The surface of FlgN that this binder covers is mostly helical. It runs along one target helix, where leucines and an isoleucine lie among polar side chains, and extends onto neighbouring helices and a loop. FlgN is a bacterial flagellar protein, and its partner here is a 73-residue minibinder with three helices.

Target sequence: MPDSPTLLDLFAEDIGHANQLLQLVDEEFQALERRELPVLQQLLGAKQPLMQQLERNGRARAEILREAGVSLDREGLARYARERADGAELLARGDELGELLERCQQANLRNGRIIRANQASTGSLLNILRGQDAPSLYDSRGGTASSSRQRPLSQA

Starting binder: SPKEEVESYKKLFKAIKENTLVSEDLYDEYEERINNVDPEDPEAAKAVVIDFLEDLLEEFGELLEKRLGYFEN

Predicted complex (target, then binder):
Amino acid sequence: MPDSPTLLDLFAEDIGHANQLLQLVDEEFQALERRELPVLQQLLGAKQPLMQQLERNGRARAEILREAGVSLDREGLARYARERADGAELLARGDELGELLERCQQANLRNGRIIRANQASTGSLLNILRGQDAPSLYDSRGGTASSSRQRPLSQA
Amino acid sequence: SPKEEVESYKKLFKAIKENTLVSEDLYDEYEERINNVDPEDPEAAKAVVIDFLEDLLEEFGELLEKRLGYFEN
Repeated sequence: MPDSPTLLDLFAEDIGHANQLLQLVDEEFQALERRELPVLQQLLGAKQPLMQQLERNGRARAEILREAGVSLDREGLARYARERADGAELLARGDELGELLERCQQANLRNGRIIRANQASTGSLLNILRGQDAPSLYDSRGGTASSSRQRPLSQA
Repeated sequence: SPKEEVESYKKLFKAIKENTLVSEDLYDEYEERINNVDPEDPEAAKAVVIDFLEDLLEEFGELLEKRLGYFEN
């Protein structure tokens, strides 16, 4: 019967999960550039279980470090590793995962910026079109009939 | 002229698809609506484009919500 996963097991699983996530985030970028929204929706569904696994394993790693009485960061990992035969491997795997997660975060931020740019340009065009309502320069507040007539833009 | 204005809104509608993220289903729905507008009623054509843009904004909000969320480690 297998025991609880080791810290190395958790790092190895998450390096695999993070590599898969990075591939999906890069495919998402390509779908955004190609304007392929059905592909984008499929990729969102595939990303969620990987993010959940990364979150669960991150909590499990944090519990191991907390029970060892060290901080939950790289310094704590270094202290945990200091007197272990596998200490050098622990640090190398932790650094590898950290680099992969940083790449995932940066790629995800890039993709979010693209969607937000589309949202902003759509909102700007909507404001322009609403500002063209002549002779409807009046609204019930007695102000100008500009595109800012107090009705909110559509939101999710 | 009213006919020219309606054609300008139809051109704008097509340009939105070419220059922004649009789902095929949403585009097809509004394409039928704008092609059935009275060709001498530019206010009706404009209203269709406004409704289309409002629905696009809702789609973008949903994509951001489901998303691209900030990832913790």

Every structure and outcome here comes from computer prediction, with nothing measured in an assay.

At the start, the binder's third helix lays I50, L53, L57, F60 and L64 along the target stretch from I115 to L129, and binder E54 forms a salt bridge with target R130. In a binder loop, L21 rests on target L32, R35 and N118. Each variant adds binder mutations to the best design so far and is compared with it.

## Variant 1

How do L21S, L56G and F60L affect predicted binding?

Result: They impair it. Binder S21 hydrogen-bonds to target N118 but gives up leucine's packing on L32 and R35. G56 loses target T122, while L60 keeps N118 and Q119 and adds I115. Lost nonpolar contact may be the cost, and glycine also tends to destabilise helices.

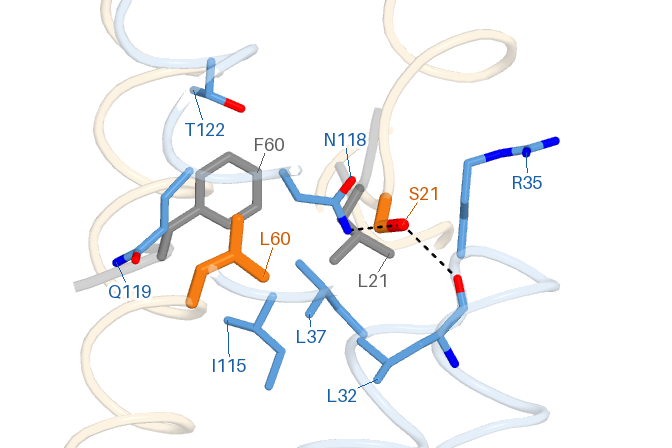
F60L and L21S near target L32, R35, I115 and N118, with old side chains in gray, new ones in orange and target residues in blue. Dashes in these pictures mark polar contacts in a single prediction; the discussion ignores those that don't recur across predictions.

## Variant 2

Is the binder with N19Q and L56K predicted to be weaker or stronger?

Result: Weaker. Binder K56 gains hydrogen bonds to target N118 and T122, but binder F60 moves off N118 and Q119 onto L37. Q19 makes no lasting contact. The new polar bonds apparently do not repay the disturbed packing.

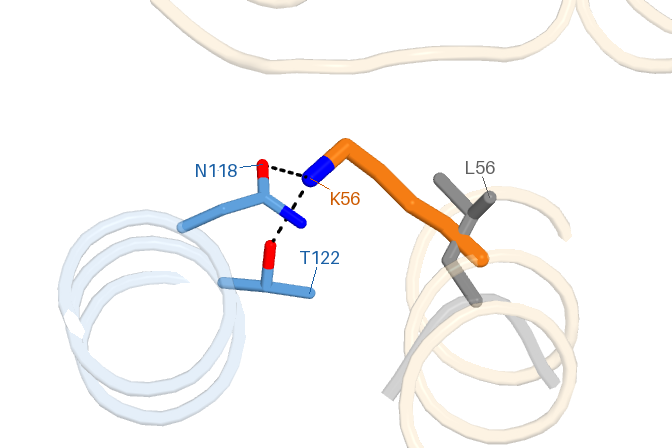
L56K beside target N118 and T122.

## Variant 3

Do I50Y and Y70T improve modelled binding?

Result: No, this is a regression. Binder Y50 keeps target L126 and L129 and hydrogen-bonds to R130, while binder E54 switches its salt bridge from R130 to R151. The ring may compete with E54 for that arginine, although T70 also loses tyrosine's packing on target Q105.

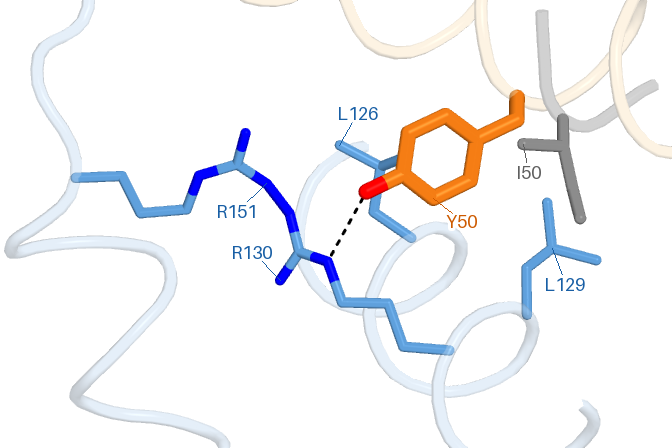
I50Y with target L126, L129, R130 and R151.

## Variant 4

Do L21E and F60Y leave predicted binding better or worse?

Result: Better. The pose shifts, and binder E21 forms backbone-to-backbone hydrogen bonds with target R35 and L37, despite sitting near the like charge of E36. Y60 adds target L37 and I115 to its contacts, and binder T20 settles on R35 and L37. A closer fit to this target loop may explain the gain. Both mutations are carried forward.

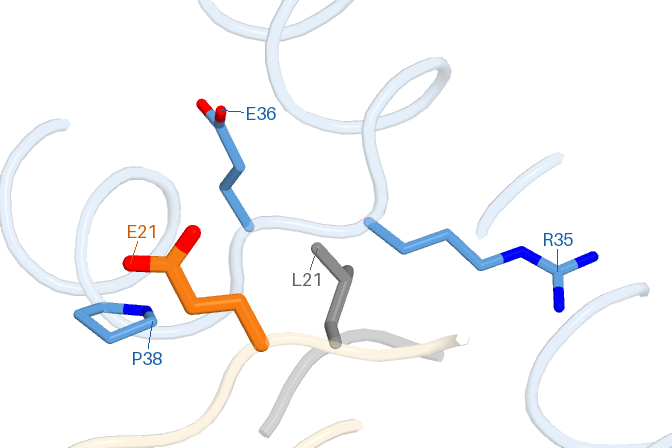
L21E near target R35, E36 and P38, with the old binder laid onto the new pose.

## Variant 5

Would adopting S23P, L53A and Y70P improve our predicted hit?

Result: No, it would be a large setback. Binder P23 packs on target P38 and P70 on M51, but A53 keeps only L126, losing T122 and L125. Binder K66 also loses its backbone hydrogen bond to target Q48. Either the lost packing or a proline's constraint on the backbone could be responsible.

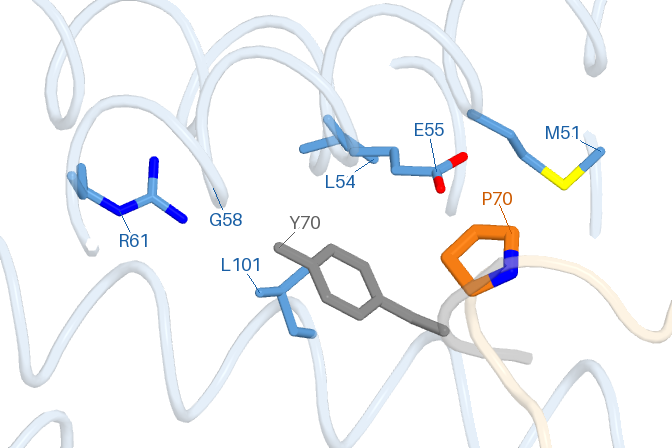
Y70P with target M51, L54, E55 and L101.

## Variant 6

What do S8G and K46R do to predicted affinity?

Result: They lower it sharply. Binder R46 gains a hydrogen bond to the backbone of target L129, and position 8 has no stable contact either way. Elsewhere, binder T20 loses its packing and E21 its backbone bond to target R35. The contacts at the mutated sites do not explain the drop.

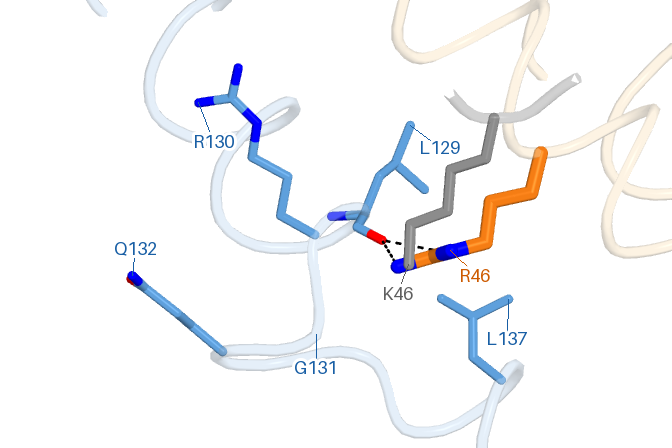
K46R near target L129, R130 and Q132.

## Variant 7

What is the modelled binding outcome of K46A, L64F and L68F?

Result: Greatly impaired binding. The binder takes a different pose. Its F64 leaves target I115 and R116 for L21, M51, C104 and Q105, F68 lands on target L54 and L101, and A46 only grazes L126. The two rings may favor another patch at the expense of the original fit.

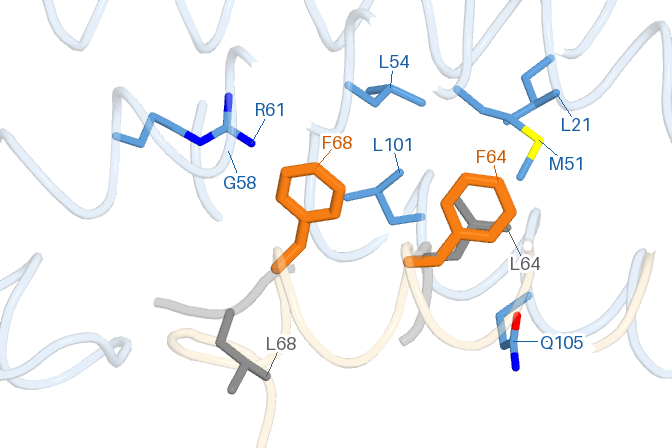
L64F and L68F near target L21, M51, L54 and L101, with the old binder laid onto the new pose.

## Variant 8

With T20L, E31K and L64Y, is predicted binding weaker or stronger?

Result: Much weaker. Binder Y64 keeps its target partners, adds G112 and hydrogen-bonds to R116, while position 31 stays off the interface. L20 loses threonine's packing on target R35 and L37, and neighbouring E21 loses its backbone bond to R35. The disrupted loop is a plausible cause.

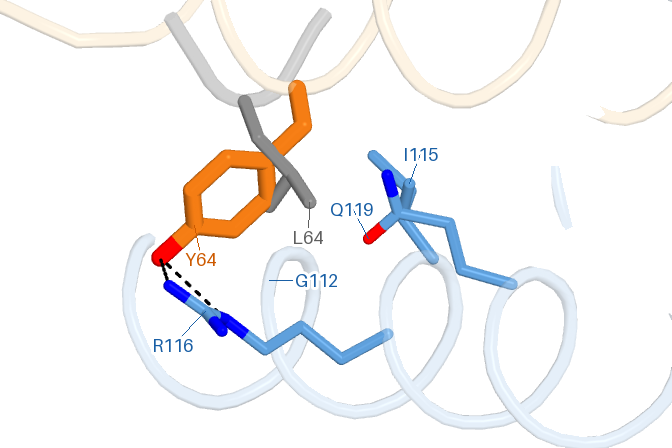
L64Y with target G112, I115, R116 and Q119.

## Variant 9

Is the S8D, T20L, L53F variant a predicted improvement?

Result: No, it is a severe regression. The complex cannot be placed with confidence, so there are no new contacts to interpret. Phenylalanine might crowd the site that binder L53 fills against target T122, L125 and L126, but T20L is also a suspect, having now appeared in two large losses.

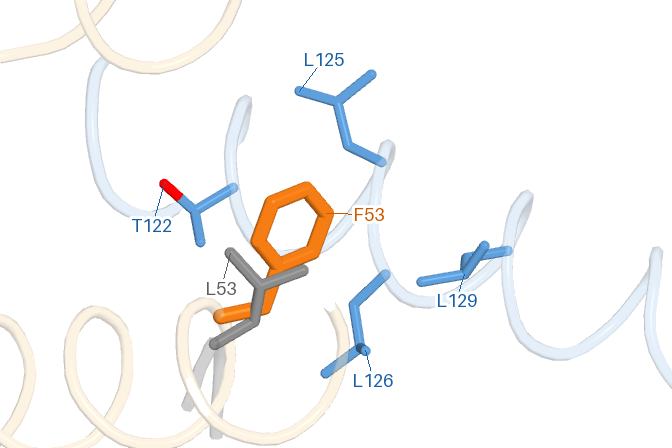
L53F beside target T122, L125, L126 and L129.

## Variant 10

Is binding expected to be better or worse with L57H, E59V and F71L?

Result: Far worse. In a different pose, binder H57 abandons target Q119, T122 and G123 for I115 and a hydrogen bond to E28. V59 loses target L37, and L71 loses the broad patch that phenylalanine covered, including M51, L101 and C104. Changing several packing residues together probably unseats the helix.

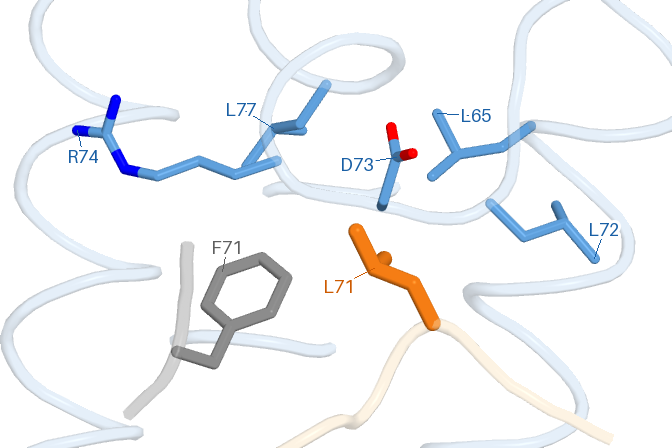
F71L near target L72, D73 and R74, with the old binder laid onto the new pose.

## Variant 11

Would switching to S23G, K66R and R67F give a better predicted binder?

Result: No, a much poorer one. Binder F67 packs on target E28, N108, N111 and I115, but lacks arginine's salt bridge to E28 and hydrogen bonds to N108. R66 loses target Q48, and G23 still only brushes P38. The ring may fit this largely polar site badly, though its effect is not isolated.

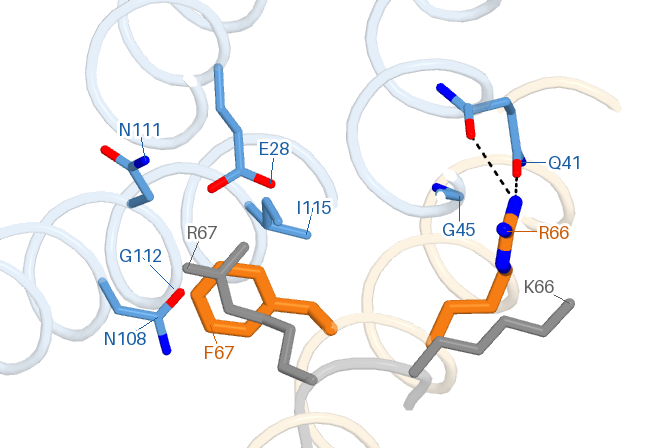
R67F and K66R with target E28, N108, N111 and I115.

## Variant 12

How does modelled affinity respond to E21L, V49M and R67V?

Result: It rises. The pose shifts, and the restored binder L21 packs on target L32, R35, L37 and N118, ending the close approach of like charges at E36. V67 packs on target E28, N111 and I115 and bonds to N108 through its backbone. It loses the salt bridge but removes a positive charge near target K47. M49 hardly reaches target L129. Compact packing with less repulsion may account for the gain, and all three mutations are kept.

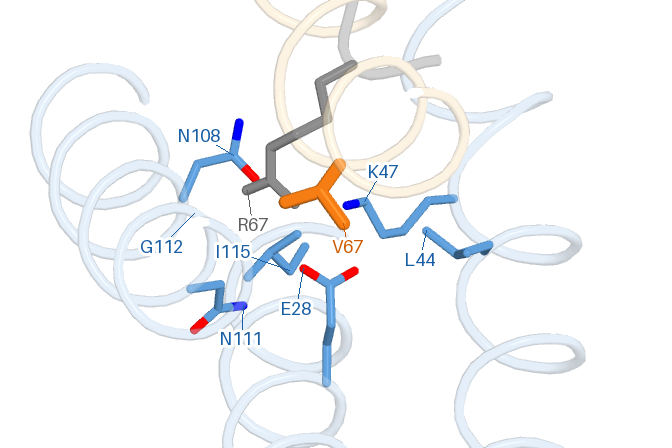
R67V among target E28, K47, N108, N111 and I115.

## Variant 13

What happens to predicted binding with K46E, L63F and E72D?

Result: It is impaired. Binder K46 has a salt bridge with target D133, and glutamate turns that into a probably repulsive pairing. F63 also trades target L40 for L37, while position 72 remains out of contact.

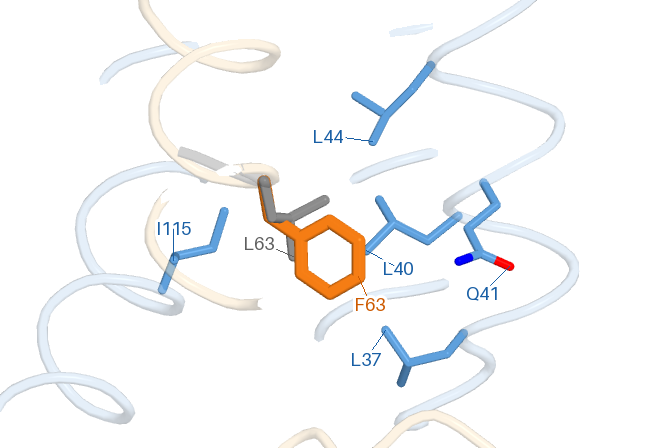
L63F with target L37, L40, L44 and I115.

## Variant 14

Do S23P, K46R and Y60L make the modelled interaction weaker or stronger?

Result: Stronger. Binder P23 packs on target L37, which serine only skimmed. R46 exchanges the D133 salt bridge for hydrogen bonds to the backbone of target L129 and Q132, a natural role for arginine near a helix end. L60 keeps target N118 and Q119 but releases T122.

All three are carried forward. Each of these residues appeared earlier in a losing variant, so their value seems to depend on their surroundings and accompanying mutations.

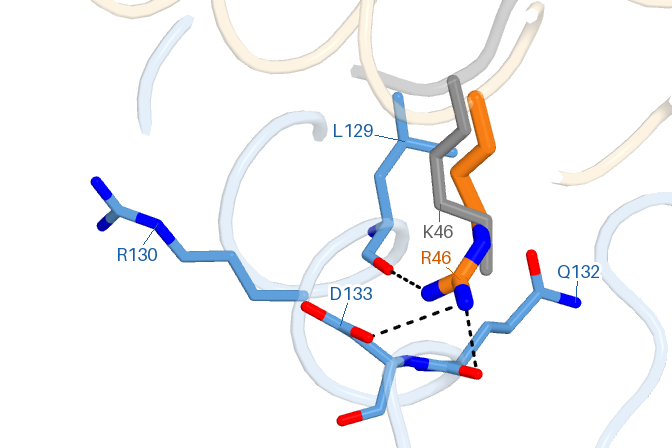
K46R with target L129, R130, Q132 and D133.

## Variant 15

Do L64Y and L68A represent a predicted improvement?

Result: No, binding is neither better nor worse. Binder Y64 covers target G112, I115 and R116 just as leucine does, and A68 loses a backbone hydrogen bond to target N108. Tyrosine seems tolerated here, which casts more suspicion on the other mutations in variant 8. The best design so far stays unchanged.

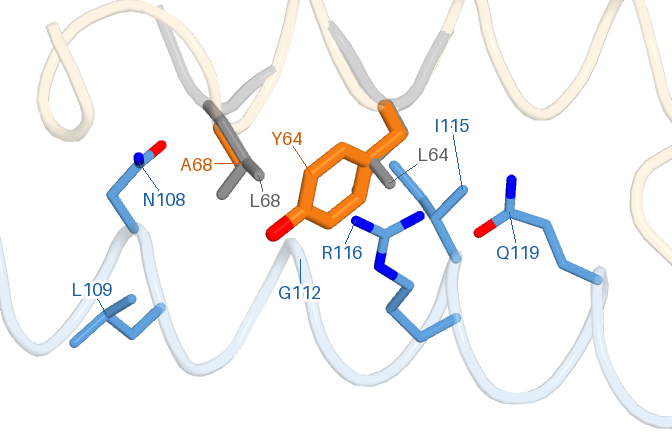
L64Y and L68A near target N108, G112, I115 and R116.

## Variant 16

Do S8G and L53A leave computed binding better or worse?

Result: Neither; it looks about equal. Binder A53 again loses target T122 and L125, but binder M49 now packs on L129 and L60 on I115, perhaps compensating. G8 only grazes target S154. This points tentatively to Y70P as the trouble in variant 5, although the background differs. Neither mutation is kept.

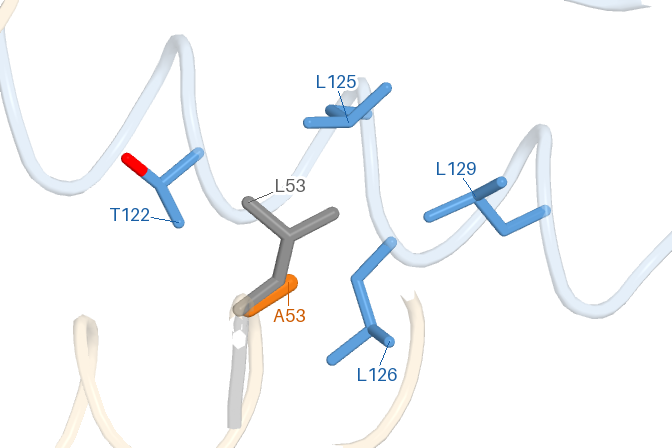
L53A beside target T122, L125, L126 and L129.

## Variant 17

Would taking on Y9F, R46P and L63K improve our modelled hit?

Result: No, it would be a major setback. The pose changes, and binder F9 and P46 have no lasting target contact. K63 leaves target L40 and I115 for M51 and a salt bridge with E55. Proline cannot supply arginine's hydrogen bonds, and lysine is probably ill suited to the nonpolar site it vacates.

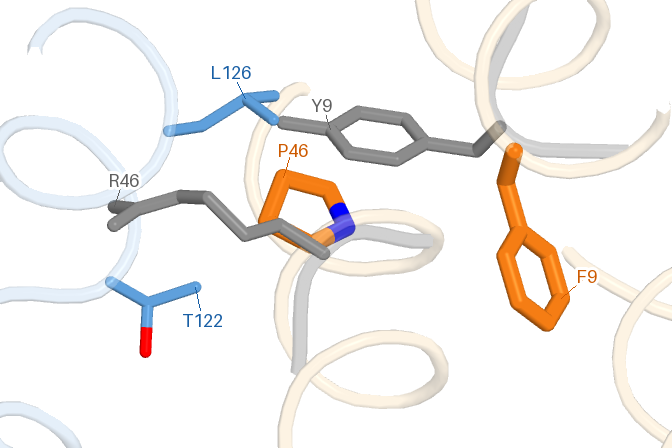
R46P and Y9F with target T122 and L126, the old binder laid onto the new pose.

## Variant 18

What do L12F, L63F and L68F do to expected affinity?

Result: They lower it greatly. Binder F12 adds target L153, but binder I16 loses L125. F63 swaps target L40 for L44, and F68 packs on G112 without the backbone bond to N108. Binder V67 also loses target E28 and K47. The added bulk may push neighbours out of place.

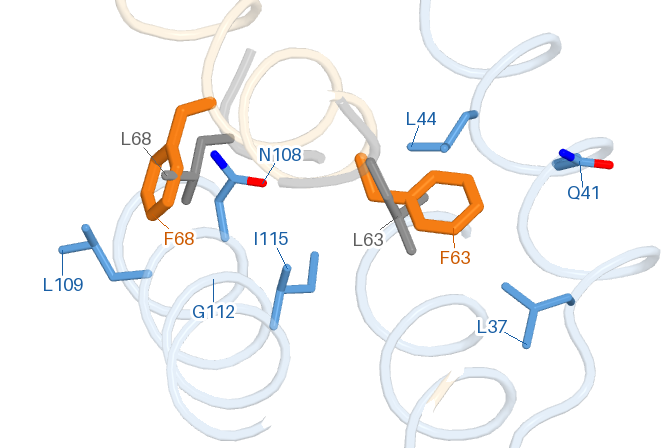
L68F and L63F near target L44, N108, G112 and I115.

## Variant 19

How does predicted binding fare with P23L, I50L and L63I?

Result: It is impaired. Binder L23 still packs on target L37, but L50 loses L126 and I63 loses L40. Leucine and isoleucine differ only in branching, so these sites appear sensitive to shape as well as hydrophobicity.

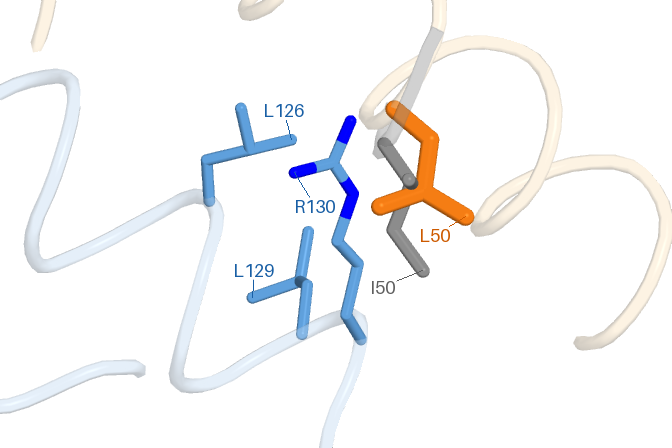
I50L with target L126, L129 and R130.

## What this target wants

The best design overall is variant 14, predicted to bind far better than the start and with a confidently modelled interface. Its net mutations are S23P, K46R, V49M, F60L and R67V.

Final binder: SPKEEVESYKKLFKAIKENTLVPEDLYDEYEERINNVDPEDPEAARAVMIDFLEDLLEELGELLEKVLGYFEN

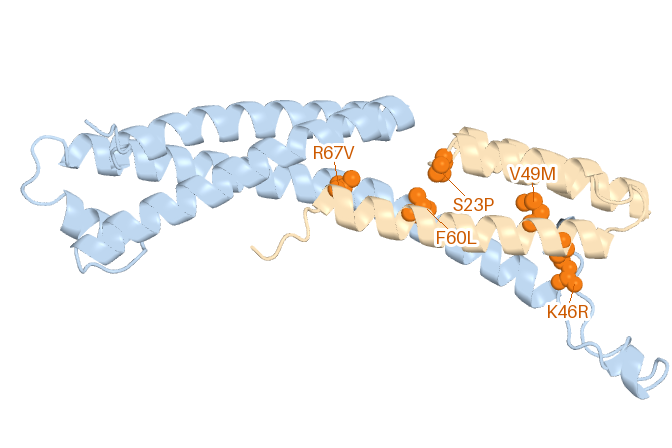
The final complex, with the target in pale blue, the binder in pale orange and side chains that differ from the start as orange spheres.

Mutations always come in groups here, so preferences at single positions are inferences. The predictions favor an aliphatic face on the binder's third helix, with I50, L53, L56, L57, L60, L63 and L64 covering the target from G112 to R130. Shape seems to matter most at I50, against target L126 and L129, and at L63, against target L40 and I115: every variant altering either fares worse. Alanine at 53 and tyrosine at 64 can be tolerated, without predicted gain.

At one end of that face, the predictions favor binder R46 bonding to the backbone of target L129 and Q132, with binder E54 paired to R130. At the other, they favor a compact V67 against target E28, N111 and I115. In the binder loop, L21 and P23 supply nonpolar contact with target L32, R35 and L37.

The predictions argue against an acid or proline at binder position 46, leucine at 20, glycine or lysine at 56, and phenylalanine at 63, 67 or 68. They also caution against trading established packing for a new hydrogen bond or salt bridge, since several variants gain one and still fall behind.